Designing an antibody Fv against an LTXXQ motif protein

The target was an LTXXQ motif family protein from Flavobacteriaceae, possibly a single domain of it, with this sequence: MKKLVPILLLLISLNLTAQHKNRDRVKALKVAFITEKLDLSEKEAQAFWPIYNAFESKRANIKYNELRGIKKEIDEKIETMTNAEASKLITRINNAENEMHELKMEFSKKILEILPPKKVILLKTAEDDFKRKMFEEFKKLKRERN

The binder began as this antibody Fv: VH: QVQLQESGPGLVKPSETLSLTCTVSGFSLSGKAWHWVRQAPGKGLEWLGVIVVGYPPIYNTPFTSRLTISVDTSKNQFSLKLSSVTAADTAVYYCARVSRGYFAHWGQGTLVTVSS VL: EIVLTQSPDFQSVTPKEKVTITCRASQSVSSDLHWYQQKPDQSPKLLIKHASTLESGIPSRFSGSGSGTDFTLTINSLEAEDAATYYCQQSRGFPYTFGQGTKLEIK

Backbone model:
Amino acid sequence: MKKLVPILLLLISLNLTAQHKNRDRVKALKVAFITEKLDLSEKEAQAFWPIYNAFESKRANIKYNELRGIKKEIDEKIETMTNAEASKLITRINNAENEMHELKMEFSKKILEILPPKKVILLKTAEDDFKRKMFEEFKKLKRERN
Amino acid sequence: QVQLQESGPGLVKPSETLSLTCTVSGFSLSGKAWHWVRQAPGKGLEWLGVIVVGYPPIYNTPFTSRLTISVDTSKNQFSLKLSSVTAADTAVYYCARVSRGYFAHWGQGTLVTVSS
Amino acid sequence: EIVLTQSPDFQSVTPKEKVTITCRASQSVSSDLHWYQQKPDQSPKLLIKHASTLESGIPSRFSGSGSGTDFTLTINSLEAEDAATYYCQQSRGFPYTFGQGTKLEIK
Repeated sequence: MKKLVPILLLLISLNLTAQHKNRDRVKALKVAFITEKLDLSEKEAQAFWPIYNAFESKRANIKYNELRGIKKEIDEKIETMTNAEASKLITRINNAENEMHELKMEFSKKILEILPPKKVILLKTAEDDFKRKMFEEFKKLKRERN
Repeated sequence: QVQLQESGPGLVKPSETLSLTCTVSGFSLSGKAWHWVRQAPGKGLEWLGVIVVGYPPIYNTPFTSRLTISVDTSKNQFSLKLSSVTAADTAVYYCARVSRGYFAHWGQGTLVTVSS
Repeated sequence: EIVLTQSPDFQSVTPKEKVTITCRASQSVSSDLHWYQQKPDQSPKLLIKHASTLESGIPSRFSGSGSGTDFTLTINSLEAEDAATYYCQQSRGFPYTFGQGTKLEIK
């Protein structure tokens, strides 16, 4: 989780014309990587990708519109924050985390209706491996720029 | 059941563009990743790139500026173009489908010679 | 890029003997390592997938082992038709890469 965010931020900061090409390339890499690792049948792929993309979109919304906003508020107000304000922030954090958990549970339930459990486990490992590969590519791009 | 067949000119002049097509039968292109691999005479296997229908191709680094992989779903075909060829591009070219990381299905291969 | 180094490059072997070919990866590929046989003027043929799983239709004299960086293809009791070049291939990530090949000849 921590490693993926810095990689995405660096790619966005390169320049405007490269931003669209880099995002398309990253998406193509992820799709090809997951496609290869899961060995989806044509029927499985047609059902899988809409569900996966919807999950990714909802996860990004919670991460960037809720959790990141809370983190920013803490960073800006921690020195002057009252205990009452802190309690309200703790509640908001817990609510956002519960929302994320429920999203992951819903995704798991939907995906188990269309994929064998073994392929669902393979998806978890494929996502971890992709994150590591993207971190390695980020280090190469940084080294080549310097 | 699944069959892949490469087709295209066997002879290409230096500096010109090598163009090959892989015709897939027994299976739809959608939902799988489709690869090109080549083998220079007497040499090992070299991965060129991959394409998934609806997404940009991924190329091996040395070929990024010269290689184009594309798909025609109406003909159930995917294609390779390699520009500015030299004698070093003389090879047998294979199209292939990968299953869980391994090349389970290969075309028969087509020799392309780059010569004046 | 993950480099795969095979050993030996070439081996002349008497029929019925055991043959061992190794493949060493420059970084861990877990079990994402596959083995192929290629005879002259033919496409590569898959033998072993995911380090140790024998492909359907491949004789049981072929076996694979290893994980991480060190892998072995074993041919138990070599037969004449096993004269070929053998390649390892990793699928840990793109670009996929192949070993340089090991050529087996029959004495």

Numbering runs sequentially along each chain, not by an antibody scheme, and binder residues are marked VH or VL. The site on the target comprised helical residues between Lys27 and Asn53, a loop from Asp39 to Ser41, and a highly charged helical stretch from Asp129 to Lys140. All structures and binding effects were model predictions, so experiments might show something different. Each variant was compared with the baseline, the best design up to that point.

Under the VL R92A/Y96N variant, predicted interaction with the target was about the same, so the starting design remained the baseline. The mutations removed a positive charge and an aromatic ring from CDR-L3. Neither design could be placed reliably on the target, which left no contacts to compare.

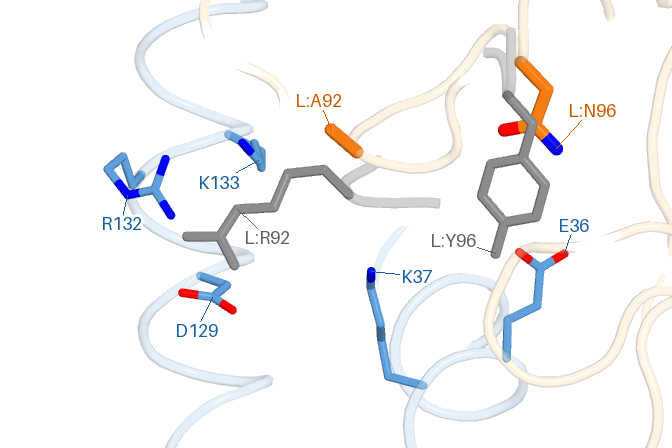
VL R92A/Y96N, with old side chains in gray, new ones in orange, and target Glu36, Lys37, Asp129, Arg132 and Lys133 in blue. Throughout, dashed lines are the polar contacts of just the one model drawn; the discussion ignores those that don't recur across predictions.

When VH S28H was made, modelled recognition of the target continued essentially unaltered. The larger histidine in CDR-H1 rested against target Glu42, but this contact brought no evident advantage, and the mutation was not kept.

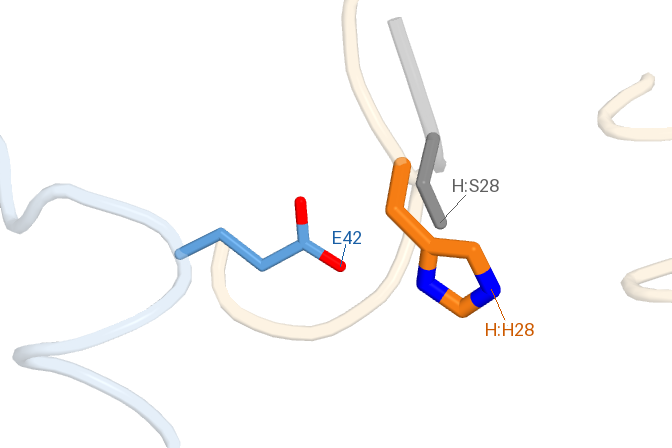
VH S28H with target Glu42.

Modelling VH Y55I suggested poorer binding. A branched aliphatic side chain replaced an aromatic one in CDR-H2. The flat ring may have mattered, although neither design had a dependable pose to show how.

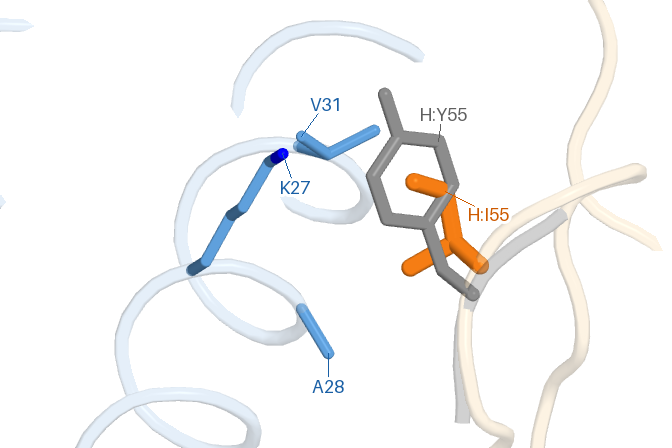
VH Y55I with target Lys27, Ala28 and Val31.

The binder was next modified through VH V52A/VL F94P, and its predicted affinity fell. Both mutations reduced hydrophobic bulk, in CDR-H2 and CDR-L3 respectively, and proline also constrains the backbone. The placement stayed uncertain, and neither change could be blamed individually.

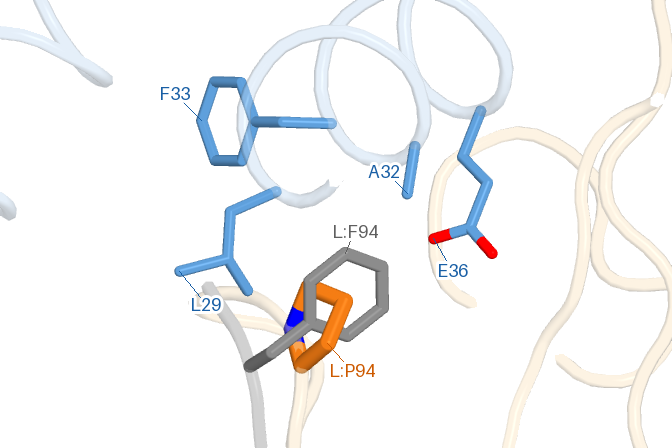
VL F94P with target Leu29, Ala32, Phe33 and Glu36.

Mutant VH A33H/VL Q27R showed diminished binding in the prediction. It put a polar ring in place of a methyl group in CDR-H1 and added a positive charge to CDR-L1. There were no trustworthy contacts to explain the decline.

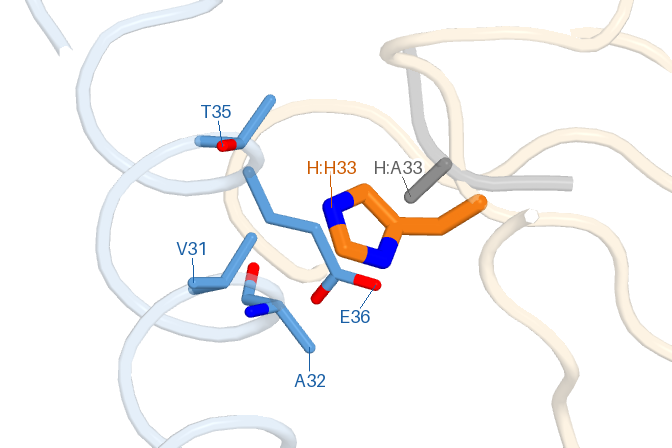
VH A33H with target Val31, Ala32, Thr35 and Glu36.

Under VL F94K, the computed interaction was disfavoured. This variant isolated VL position 94, exchanging a hydrophobic ring for a flexible, charged side chain. A preference for nonpolar bulk there was a reasonable inference, though the pose remained unresolved.

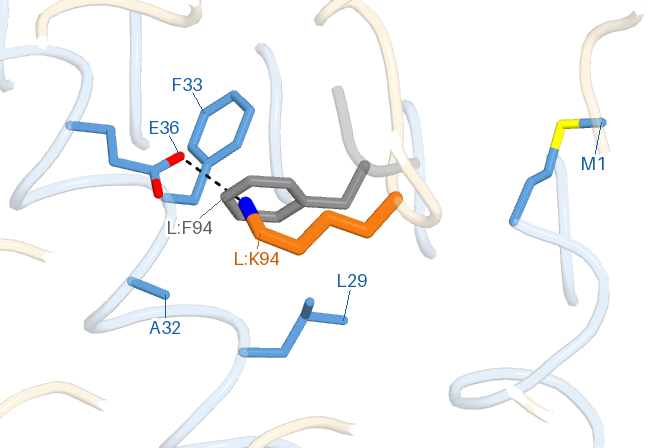
VL F94K with target Leu29, Ala32, Phe33 and Glu36.

When VH V52W/VL F94V was introduced, predicted recognition deteriorated. VH position 52 grew much larger, while VL position 94 stayed hydrophobic but lost its ring. Crowding at the first or lost packing at the second was plausible, but no reliable structure distinguished them.

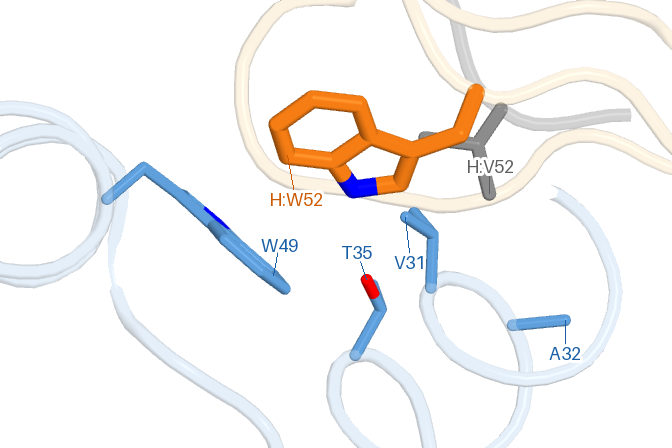
VH V52W with target Val31, Ala32, Thr35 and Trp49.

Calculations on VH A33Y/VL S91W pointed to weaker binding. Small residues in CDR-H1 and CDR-L3 became bulky aromatics, and the binder still had no well-defined position. Large rings help only where there is room, which may have been lacking here.

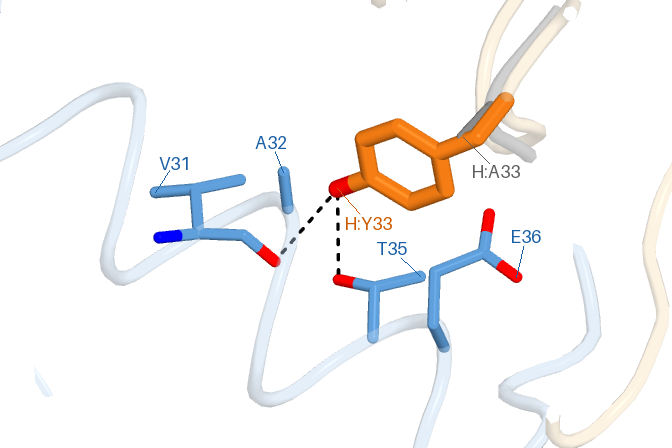
VH A33Y with target Val31, Ala32, Thr35 and Glu36.

With the binder altered through VH V52I/V98L, its expected affinity dropped. Each mutation added just one carbon to a hydrophobic side chain, in CDR-H2 and CDR-H3. The modelled complex was too uncertain to explain why such conservative changes were costly.

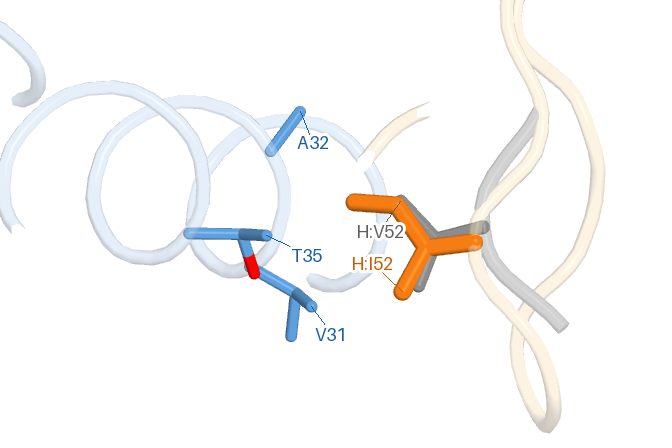
VH V52I with target Val31, Ala32 and Thr35.

For mutant VH A33K/VL S91W, predicted binding was diminished, again without a credible pose. Histidine, tyrosine and lysine at VH position 33 had now all appeared in poorer variants, hinting at limited space, although each came with another mutation. The starting design was still the baseline.

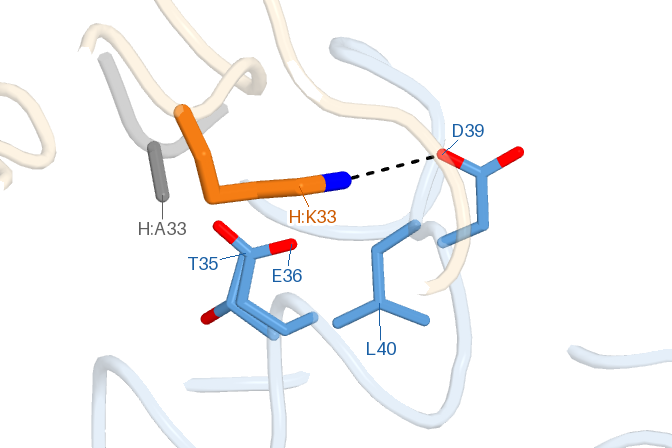
VH A33K with target Thr35, Glu36, Asp39 and Leu40.

Under the VH Y55F/VL G93L variant, predicted interaction with the target was strongly favoured. A defined pose emerged, in which VH Phe55 lay against target Val31, Trp49 and Asn53, while VL Leu93 met target Lys133 and Glu137. Removing the tyrosine hydroxyl probably suited the ring to a largely nonpolar patch. Leucine could cover the hydrocarbon portions of the charged side chains, and replacing glycine may also have stiffened CDR-L3. The credit could not be divided, and both mutations entered the baseline.

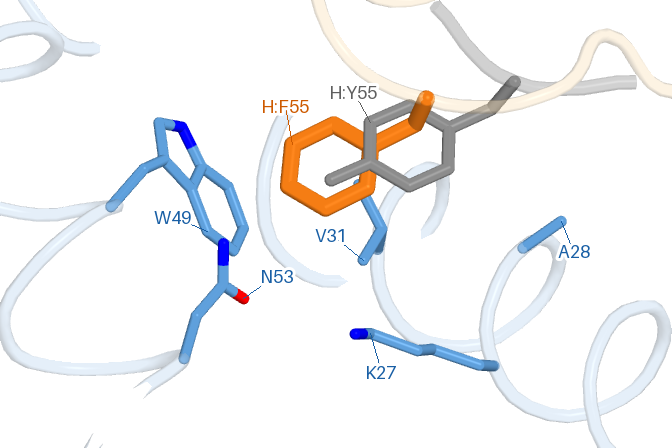
VH Y55F with target Lys27, Ala28, Val31, Trp49 and Asn53.

When VH F55L was made on this baseline, modelled recognition deteriorated sharply. Phenylalanine had contacted target Val31, Trp49 and Asn53, whereas with leucine the binder could no longer be placed reliably, even with VL Leu93 present. As the earlier isoleucine had hinted, hydrophobicity alone seemed insufficient, and the patch probably needed the reach and flat face of a ring. VH Phe55 stayed.

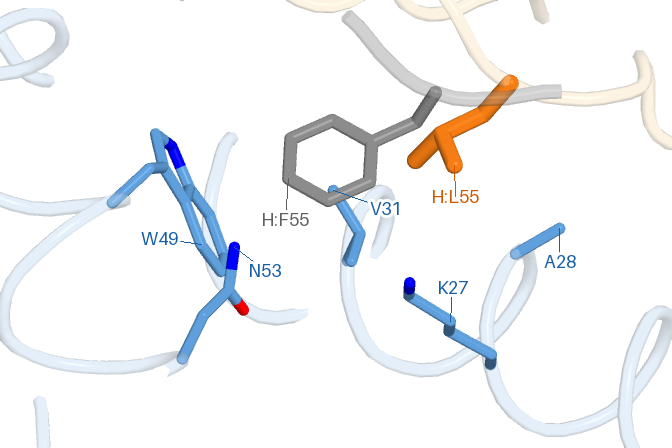
VH F55L with target Lys27, Ala28, Val31, Trp49 and Asn53.

Modelling VH P56S suggested better binding. Proline and serine alike only grazed target Ala28, so local contacts did not explain the gain. Elsewhere, VH Lys32 acquired a hydrogen bond to the backbone of target Asp39. Releasing the proline constraint in CDR-H2 may have let the binder settle differently, and VH Ser56 was carried forward.

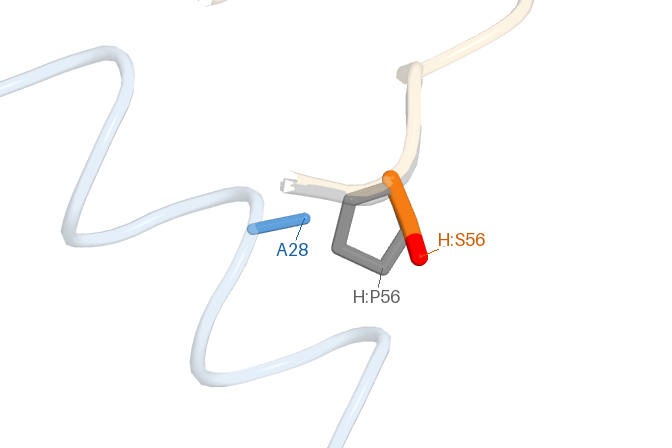
VH P56S with target Ala28.

The binder was then modified through VH F55M/VL Q27W, and its predicted affinity fell steeply. VH Met55 still touched target Lys27 and Val31 and picked up Ala28, but it lost the ring's contacts with Trp49 and Asn53. VL Gln27 had packed against and hydrogen-bonded to target Lys140, whereas tryptophan leaned on target Arg143 instead.

The changes extended to the target's loop. VH Gly31 lost its backbone hydrogen bond with target Leu40, and target Asp39 lost both its packing with VH Lys32 and its salt bridge with VH Arg97. A new hydrogen bond from VH Ser99 to that aspartate apparently did not compensate. The result fitted a need for the ring, though the VL mutation may have contributed, and neither was kept.

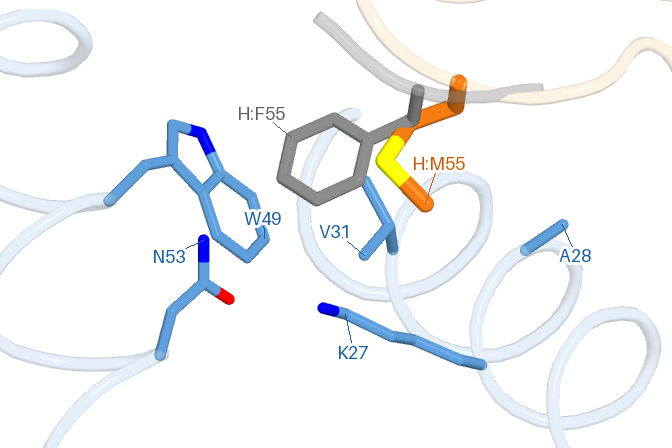
VH F55M with target Lys27, Ala28, Val31, Trp49 and Asn53.

Mutant VH S99L/R100K had enhanced predicted binding. In CDR-H3, VH Ser99 had only brushed target Glu36, whereas leucine packed against target Asp39. VH Lys100 preserved the arginine's hydrogen bond with target Glu36, which ran from backbone to backbone. VH Lys32 gave up its packing on target Asp39 and its bond to that residue's backbone. Leucine may have filled the space beside the loop better, but neither mutation was tested alone. Both joined the baseline.

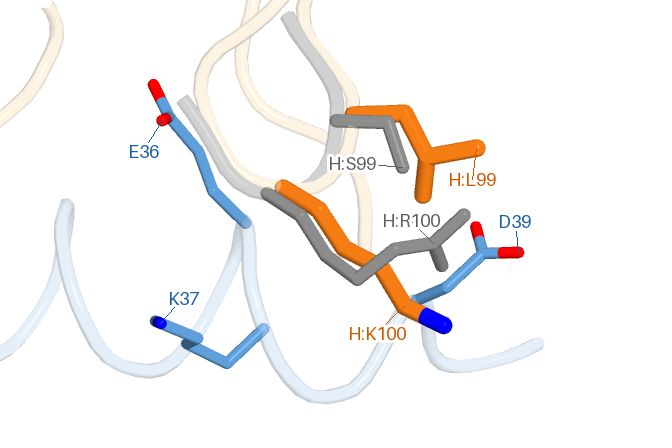
VH S99L/R100K with target Glu36, Lys37 and Asp39.

The best design overall thus carried VH Y55F/P56S/S99L/R100K and VL G93L. It was predicted to bind far better than the start, although its interface was modelled with only moderate confidence. Its sequence was: VH: QVQLQESGPGLVKPSETLSLTCTVSGFSLSGKAWHWVRQAPGKGLEWLGVIVVGFSPIYNTPFTSRLTISVDTSKNQFSLKLSSVTAADTAVYYCARVLKGYFAHWGQGTLVTVSS VL: EIVLTQSPDFQSVTPKEKVTITCRASQSVSSDLHWYQQKPDQSPKLLIKHASTLESGIPSRFSGSGSGTDFTLTINSLEAEDAATYYCQQSRLFPYTFGQGTKLEIK

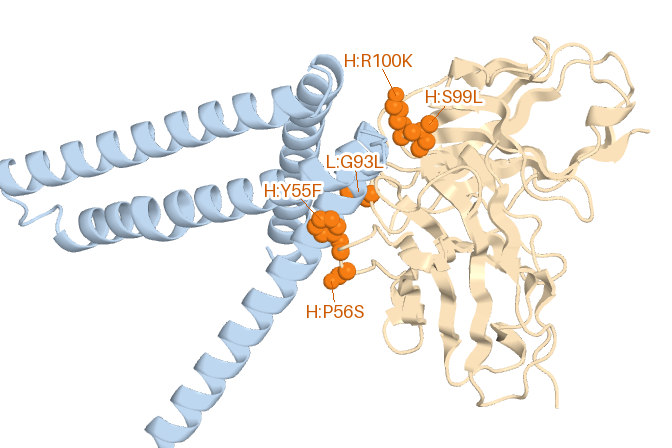
The final complex, with the target in pale blue, the binder in pale orange, and side chains that differ from the start as orange spheres.

The predictions most clearly favoured phenylalanine at VH position 55, set against target Lys27, Val31, Trp49 and Asn53. Nonpolar side chains covered the neighbouring helical surface: VH Val52 on target Val31, Ala32 and Thr35, VH Ile58 on target Ala28 and Leu29, and VL Phe94 on target Leu29 and Ala32. Serine was preferred to proline at VH position 56. Leucines at VH position 99 and VL position 93 were favoured only as parts of pairs, and the latter was not among the final interface contacts.

The favoured design also supplied polar partners. Target Glu36 took hydrogen bonds from VH His35, VL Tyr96 and the backbone of VH Lys100, with VH Ala33 and Val98 packed alongside. Target Asp39 formed salt bridges with VH Lys32 and Arg97, and the backbone of target Leu40 paired with VH Gly31. On the charged helix, VL Gln27 bonded to target Lys140, and VL Arg92 bridged target Asp129 and Glu136, despite the like charges of target Arg132 and Lys133 nearby.

The predictions argued against aliphatic replacements at VH position 55 and lysine at VL position 94. More tentatively, because those mutations came in pairs, they favoured keeping VH position 33 and VL position 91 small and leaving the valines at VH positions 52 and 98 unchanged.